Nanobody design against ParA from Aeromonas

The target was the chromosome partitioning protein ParA from Aeromonas, possibly a single domain of it: MVVAHSKGGTGKTTAAVQLAGEMGITTLVDLDRHLCLATMNELRPDDMKWRLHSNVTGEQLAALIESDQDLLIDCGGYDSNLTRAAIAYSDIVICPANDDITELRGLVAFNDTLAEIEREYDLEQPLMGHVLTAKTHPSRRDFSRLTDAVASLPHLTMLTSKLSRRNDFGIMMDAGLGVTERTATAHSEAGKEVKALATEVMGILNS

The starting nanobody, numbered sequentially along its chain, was: QVQLQESGGGLVQPGGSLRLSCAASGTISDLDFMGWYRQAPGKERELVASIFEEGTTGYAESVEGRFTISRDNVKNTLYLQMNSLKPEDTAMYYCRDFEDDSWGQGTQVTVSS

The two are predicted to dock like this:
């Protein structure tokens, strides 16, 4: 199960769409009240529609989590009983962010939320959020404000992958698609970033 | 822009203690996103302690249990309490404001017999 979460951040819908596309996840849960995934699903071709669950109850979420299927759950930026349950039972938590101070504040708050969830659910393993550098210039190499802040936080860790600011993400998102869901864009620089991210995520899931 | 001034460094014997201070001035920061770094000769600068909004703190493994970061928002001062000092703690120590991305000029800590 993959959970995408970024309090106040950008790139969460992009990350969810790109990961779902590359990893072949077709059952999604949208816990964000803005329903961004529903908008994306309306744009998708009829033969590529997701099985999208929106406005789920706690019982419906529990049933989905207990099902023997791969899920992507978009928690959005809101802390709720539903988002906490999704995080507590997730296999991986992905947090898109850039190094804007507002996003760093959100990450610190999310670290504290992860600590609370770990205690609340009495988890046997440390609960970690995997921070994805998102929507930065492709040539940028110095992220020390973001990486140092994350390294100092006990419930966050950096992914080595990033999703840069690239035109192909925008173009394909206008069709509700990940860049690797079409041959024309699958081998682009955006497509290479998405494949690297999915490989890293699968490596963490299989470890 | 915030201005940062470190003080409290000096020479100390192994096992000793020091308290570093970082005074903030200029455009006022609430010291909500602060860190202490150190740089030994010939080495890269490393984060040793951080303090964030709501009081969340973090420490490097090499100093955990020995160093304590704190702040006094009335005095606009960040502190680093360093106990059980070792020769490998010898370095120039800097404070950083993550919000303004500002650095102090540093204060020298030397641990030797």
């Amino acid at each position: 199960m993959v959970v995408a979460h970024s309090k106040g951040g950008t790139g969460k819908t992009t990350a969810a769409v790109q990961l779902a596309g590359e990893m072949g996840i077709t059952t999604l849960v949208d816990l964000d009240r803005h329903l961004c995934l529903a908008t994306m699903n309306e744009l998708r071709p009829d033969d590529m529609k997701w099985r999208l669950h929106s406005n789920v109850t706690g019982e419906q979420l529990a049933a989905l989590i207990e099902s023997d299927q791969d899920l992507l759950i978009d928690c959005g930026g809101y802390d709720s009983n539903l988002t906490r349950a999704a995080i507590a039972y997730s296999d991986i938590v992905i947090c898109p962010a850039n190094d804007d101070i507002t996003e760093l504040r959100g990450l610190v708050a999310f670290n504290d939320t992860l600590a609370e969830i770990e205690r609340e659910y009495d988890l046997e393993q440390p609960l970690m959020g995997h921070v994805l550098t998102a929507k930065t210039h492709p040539s940028r190499r110095d992220f020390s404000r973001l990486t140092d802040a994350v390294a100092s936080l006990p419930h966050l860790t950096m992914l080595t992958s990033k999703l840069s600011r690239r035109n192909d993400f925008g173009i394909m998102m206008d069709a509700g698609l990940g860049v690797t869901e079409r041959t024309a864009t699958a081998h682009s620089e955006a497509g290479k970033e998405v494949k690297a991210l999915a490989t890293e995520v699968m490596g963490i899931l299989n470890s | 822009q915030v201005q940062l001034q470190e003080s409290g460094g000096g020479l100390v014997q192994p096992g000793g203690s020091l308290r570093l201070s970082c005074a903030a001035s200029g455009t006022i920061s609430d010291l909500d996103f602060m860190g202490w770094y150190r740089q030994a000769p010939g080495k890269e600068r490393e984060l040793v302690a951080s303090i964030f909004e709501e009081g969340t703190t973090g420490y490097a493994e090499s100093v955990e249990g020995r160093f304590t970061i704190s702040r006094d928002n009335v005095k606009n001062t960040l502190y680093l309490q360093m106990n059980s000092l070792k020769p490998e703690d010898t370095a120039m120590y800097y404070c950083r404001d993550f919000e303004d991305d500002s650095w102090g000029q540093g204060t020298q800590v030397t641990v030797s017999s």

All structures and binding changes described here are computational predictions, not observations.

The first mutant changed the nanobody's D to S at position 30 and D to E at 32, both in CDR1, and F to R at 98 in CDR3. It scored below the starting design, which remained the baseline. Neither could be placed reliably on ParA, so contacts offered no explanation.

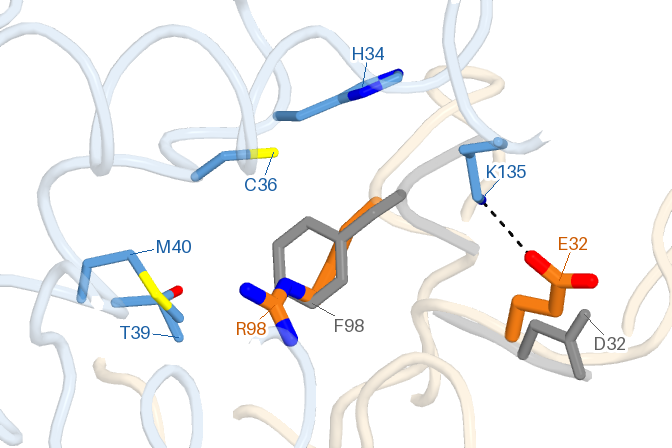
F to R at 98 and D to E at 32 near target H34, C36, T39, M40 and K135, with old side chains gray, new ones orange and target residues blue. Here and below, any dashes link polar atoms that lie close in one sampled model; the text goes by what most predictions agree on, which may be fewer bonds.

The next mutant combined F to Y at position 33 in CDR1, G to L at 58 in CDR2 and E to D at 99 in CDR3. It ranked higher and became the baseline. A credible binding mode emerged, with the nanobody's Y33 against target I101 and L104, its L58 against target V108, and its D99 grazing target I101 and R145. Covering these hydrophobic helix residues probably helped, although no substitution could be credited alone.

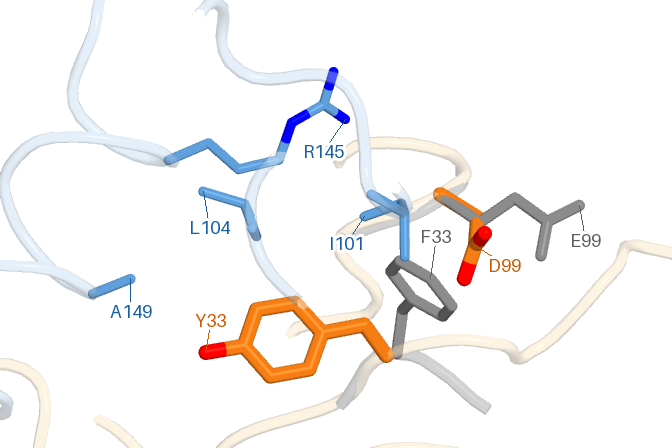
F to Y at 33 and E to D at 99 near target I101, L104, R145 and A149.

Changing F to L at position 52 and E to D at 53, both in CDR2, along with F to W at 98, brought a large predicted loss. The mutant had no dependable placement. In the baseline, the nanobody's F52 lay across target I101, L104, R105 and V108, its E53 brushed target R105, and its F98 rested on target R145 with a backbone hydrogen bond. Replacing both phenyl rings may have spoiled the fit.

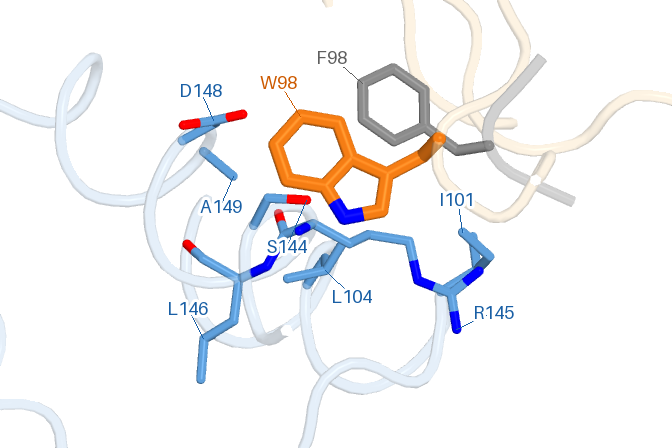
F to W at 98 near target I101, L104, S144, R145, L146, D148 and A149.

A mutant with D to E at position 32 and E to D at 53 was superior by the score, and both substitutions were carried forward. The old side chains had only skimmed the target. Now each formed a salt bridge with target R105, while the nanobody's E32 also packed against target I101 and its L58 reached target A149. With charge unchanged, the adjusted lengths probably placed the carboxylates better around the positive arginine. Both substitutions had appeared in losing mutants, where their companions may have masked a benefit.

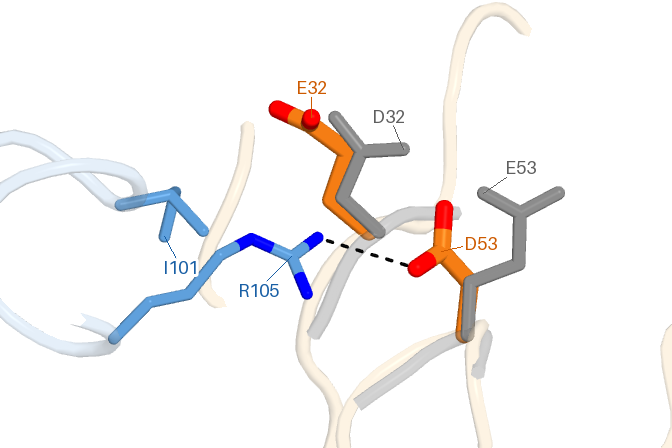
D to E at 32 and E to D at 53 near target I101 and R105.

With E to R at position 32, F to Y at 52 and T to V at 56 in CDR2, the nanobody was far less likely to bind, by the model. Its position on ParA became uncertain. A positive charge replaced a salt-bridge partner of target R105, inviting repulsion, and the ring at 52 gained a hydroxyl in largely hydrophobic surroundings. The nanobody's T56 had made only glancing contact with target V108.

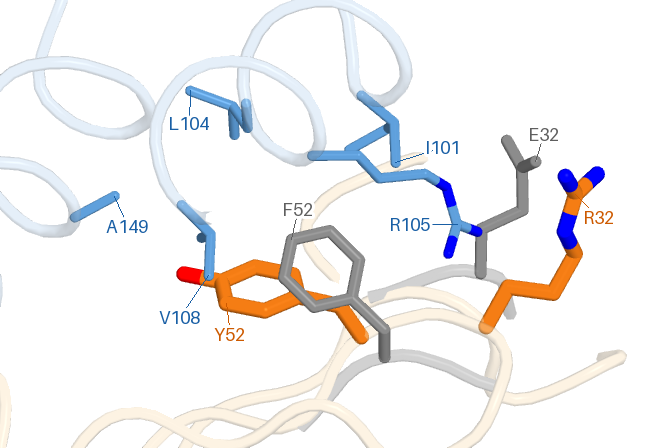
F to Y at 52 and E to R at 32 near target I101, L104, R105, V108 and A149.

Substituting E to D at position 54 and T to A at 57, both in CDR2, and D to E at 100 in CDR3 gave a predicted gain and a new baseline. The nanobody's D54 kept the salt bridge that E54 had made with target R105. Positions 57 and 100 had no persistent contact before or after, and its L58 lost touch with target A149. These contacts did not account for the gain.

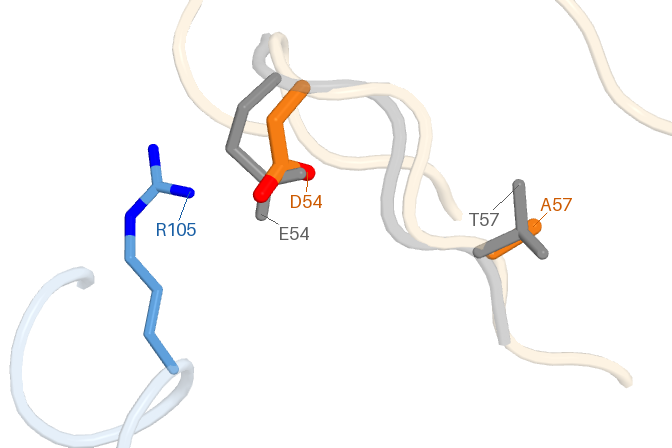
E to D at 54 and T to A at 57, shown with target R105.

The mutant carrying E to Q at position 32 and D to Y at 54 scored far below the baseline. The nanobody's Q32 still packed against target I101 but offered target R105 a neutral hydrogen bond, while its Y54 merely leaned on that arginine. Both positions stayed in contact yet gave up their salt bridges, suggesting that negative charge mattered here.

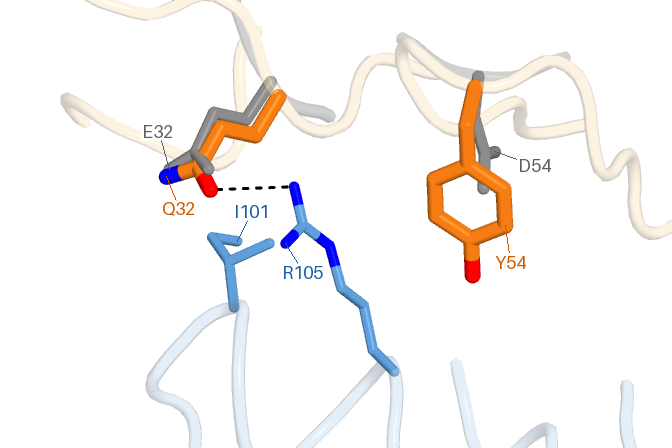
E to Q at 32 and D to Y at 54 near target I101 and R105.

Another mutant paired D to S at position 30 with Y to F at 33 and F to R at 98. It ranked much lower, and no trustworthy pose remained. The nanobody's D30 had made no lasting contact, so the other substitutions were likelier causes. One removed the hydroxyl from the ring against target I101 and L104, and the other put a positive charge where a ring had rested on target R145.

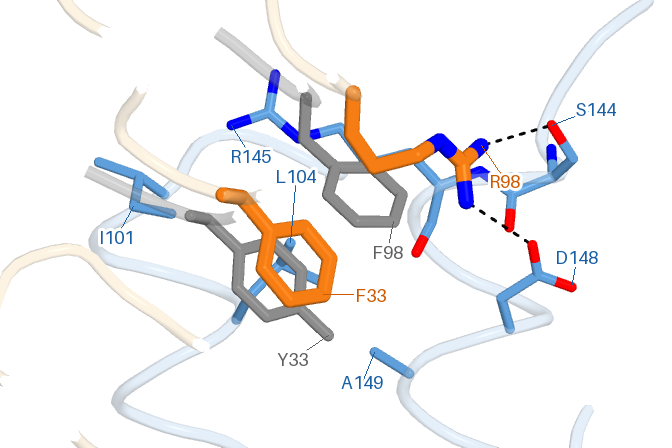
F to R at 98 and Y to F at 33 near target I101, L104, S144, R145, D148 and A149.

Y to F at position 33, Y to A at 59 in CDR2 and R to N at 96 in CDR3 together were greatly inferior by the score. The nanobody's R96 had hydrogen-bonded to target S144, and its Y59 had lightly touched target S152. Asparagine may have been too short to keep that bond. Like every design with F33, this one lacked a settled pose, although the contacts revealed no specific role for the hydroxyl of Y33.

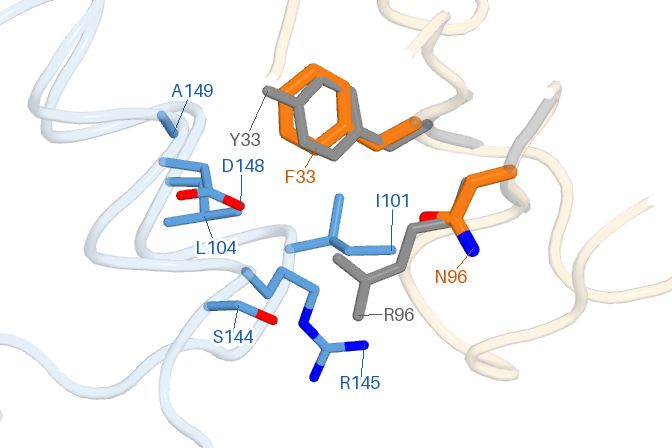
Y to F at 33 and R to N at 96 near target I101, L104, S144, R145, D148 and A149.

A large predicted loss followed F to I at position 52, F to L at 98 and D to E at 99. The model could no longer place the nanobody with confidence. Branched side chains may have been poor replacements for flat rings against the target's I101 to V108 stretch and R145. The acid at 99, which packed against target I101 in the baseline, was also lengthened.

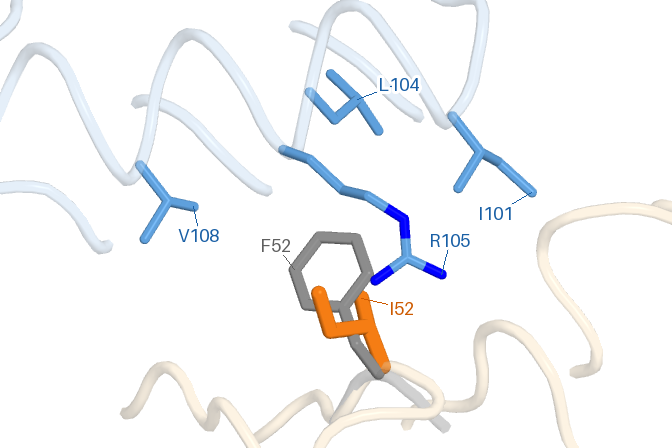
F to I at 52 near target I101, L104, R105 and V108.

Making only F to I at position 52 and D to E at 99 also scored far below the baseline. Keeping the nanobody's F98 did not rescue the pose, so this pair was enough to disrupt it. Both positions had packed against target I101, and their effects could not be separated.

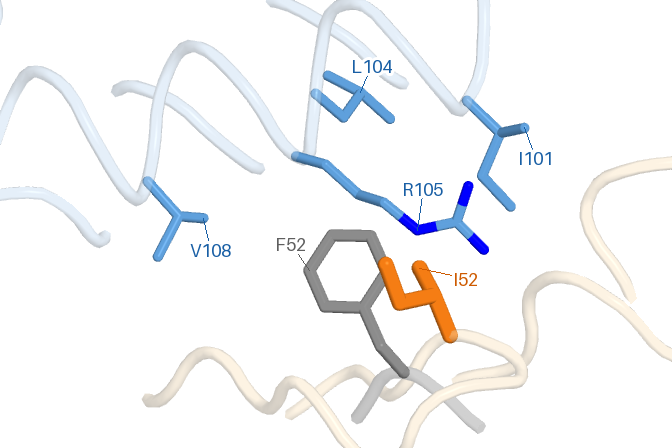
F to I at 52, shown with target I101, L104, R105 and V108.

The mutant with Y to W at position 59 and R to G at 96 was much less likely to bind, by the model. Its W59 grazed target S152 just as tyrosine had, but its G96 lost the hydrogen bond to target S144. The nanobody's framework Y37 also stopped packing against target D148. A like-charge approach between nanobody D101 and target D142 disappeared, evidently without compensating. Removal of the arginine was the likelier cause.

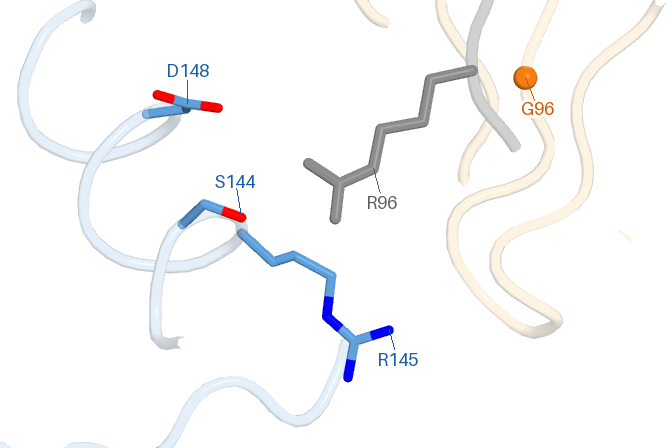
R to G at 96 near target S144, R145 and D148.

Combining T to S at position 56, Y to T at 59 and R to G at 96 ranked far lower than the baseline. This time the pose itself was unresolved. The side chain that bonded to target S144 was again missing, and smaller residues may also have weakened the light contacts with target V108 and S152.

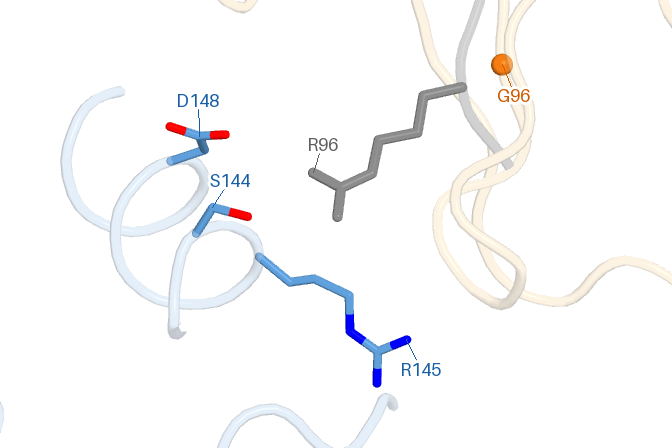
R to G at 96, shown with target S144, R145 and D148.

F to Y at position 52 with F to I at 98 produced a steep predicted loss. No reliable complex was modelled. An added hydroxyl may have crowded the patch around target L104 and V108, while isoleucine offered no flat face to target R145.

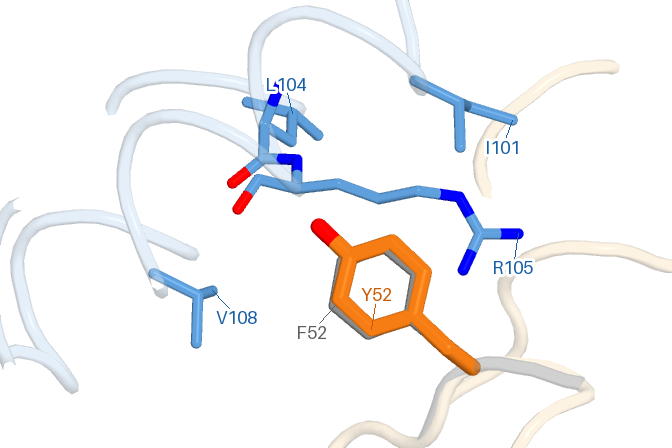
F to Y at 52 near target I101, L104, R105 and V108.

A mutant bearing F to Y at position 52, R to Q at 96 and D to I at 99 was far inferior by the score. It too had no secure placement. The substitutions altered the ring on the hydrophobic patch, the hydrogen-bond partner of target S144 and a neighbor of target I101 at once, so any could have contributed.

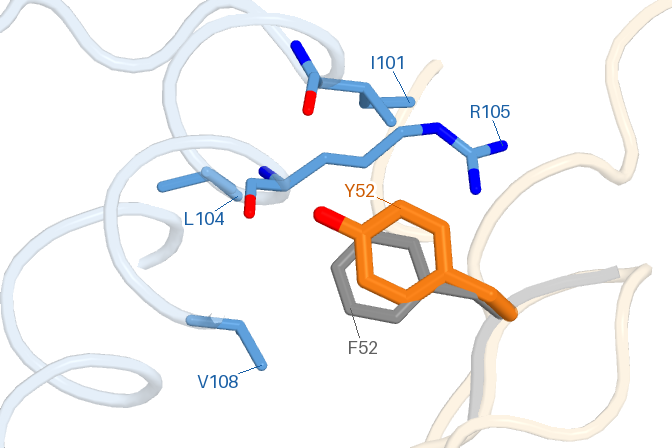
F to Y at 52, shown with target I101, L104, R105 and V108.

The best design was the baseline established by the substitutions at 54, 57 and 100, which retained the earlier gains at 32, 33, 53, 58 and 99. It ranked far higher than the start and had a confidently predicted interface.

Its sequence was: QVQLQESGGGLVQPGGSLRLSCAASGTISDLEYMGWYRQAPGKERELVASIFDDGTALYAESVEGRFTISRDNVKNTLYLQMNSLKPEDTAMYYCRDFDEDSWGQGTQVTVSS

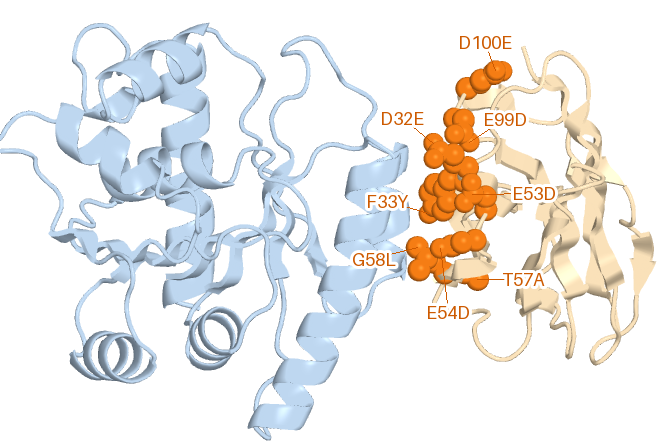
The final complex, with the target pale blue, the nanobody pale orange and side chains that differ from the start as orange spheres.

Overall, the predictions favored hydrophobic cover for target I101, L104 and V108, supplied by the nanobody's Y33, F52 and L58, with L58 also reaching target L153 and D99 resting against target I101. They favored acids around target R105, specifically the nanobody's E32, D53 and D54. On the other helix, they favored the nanobody's long, polar R96 at target S144 and its aromatic F98 at target R145, while its framework Y37 and L47 packed against target D148, Y37 adding a hydrogen bond. The like-charge pairing of nanobody D101 with target D142 remained a possible weakness, and no substitution was tried there.

The predictions argued against neutralizing or reversing the acids around target R105, shortening the nanobody's R96, or replacing its Y33, F52, F98 or D99, even with similar residues. Because every mutant carried several substitutions, these preferences were inferred from combinations.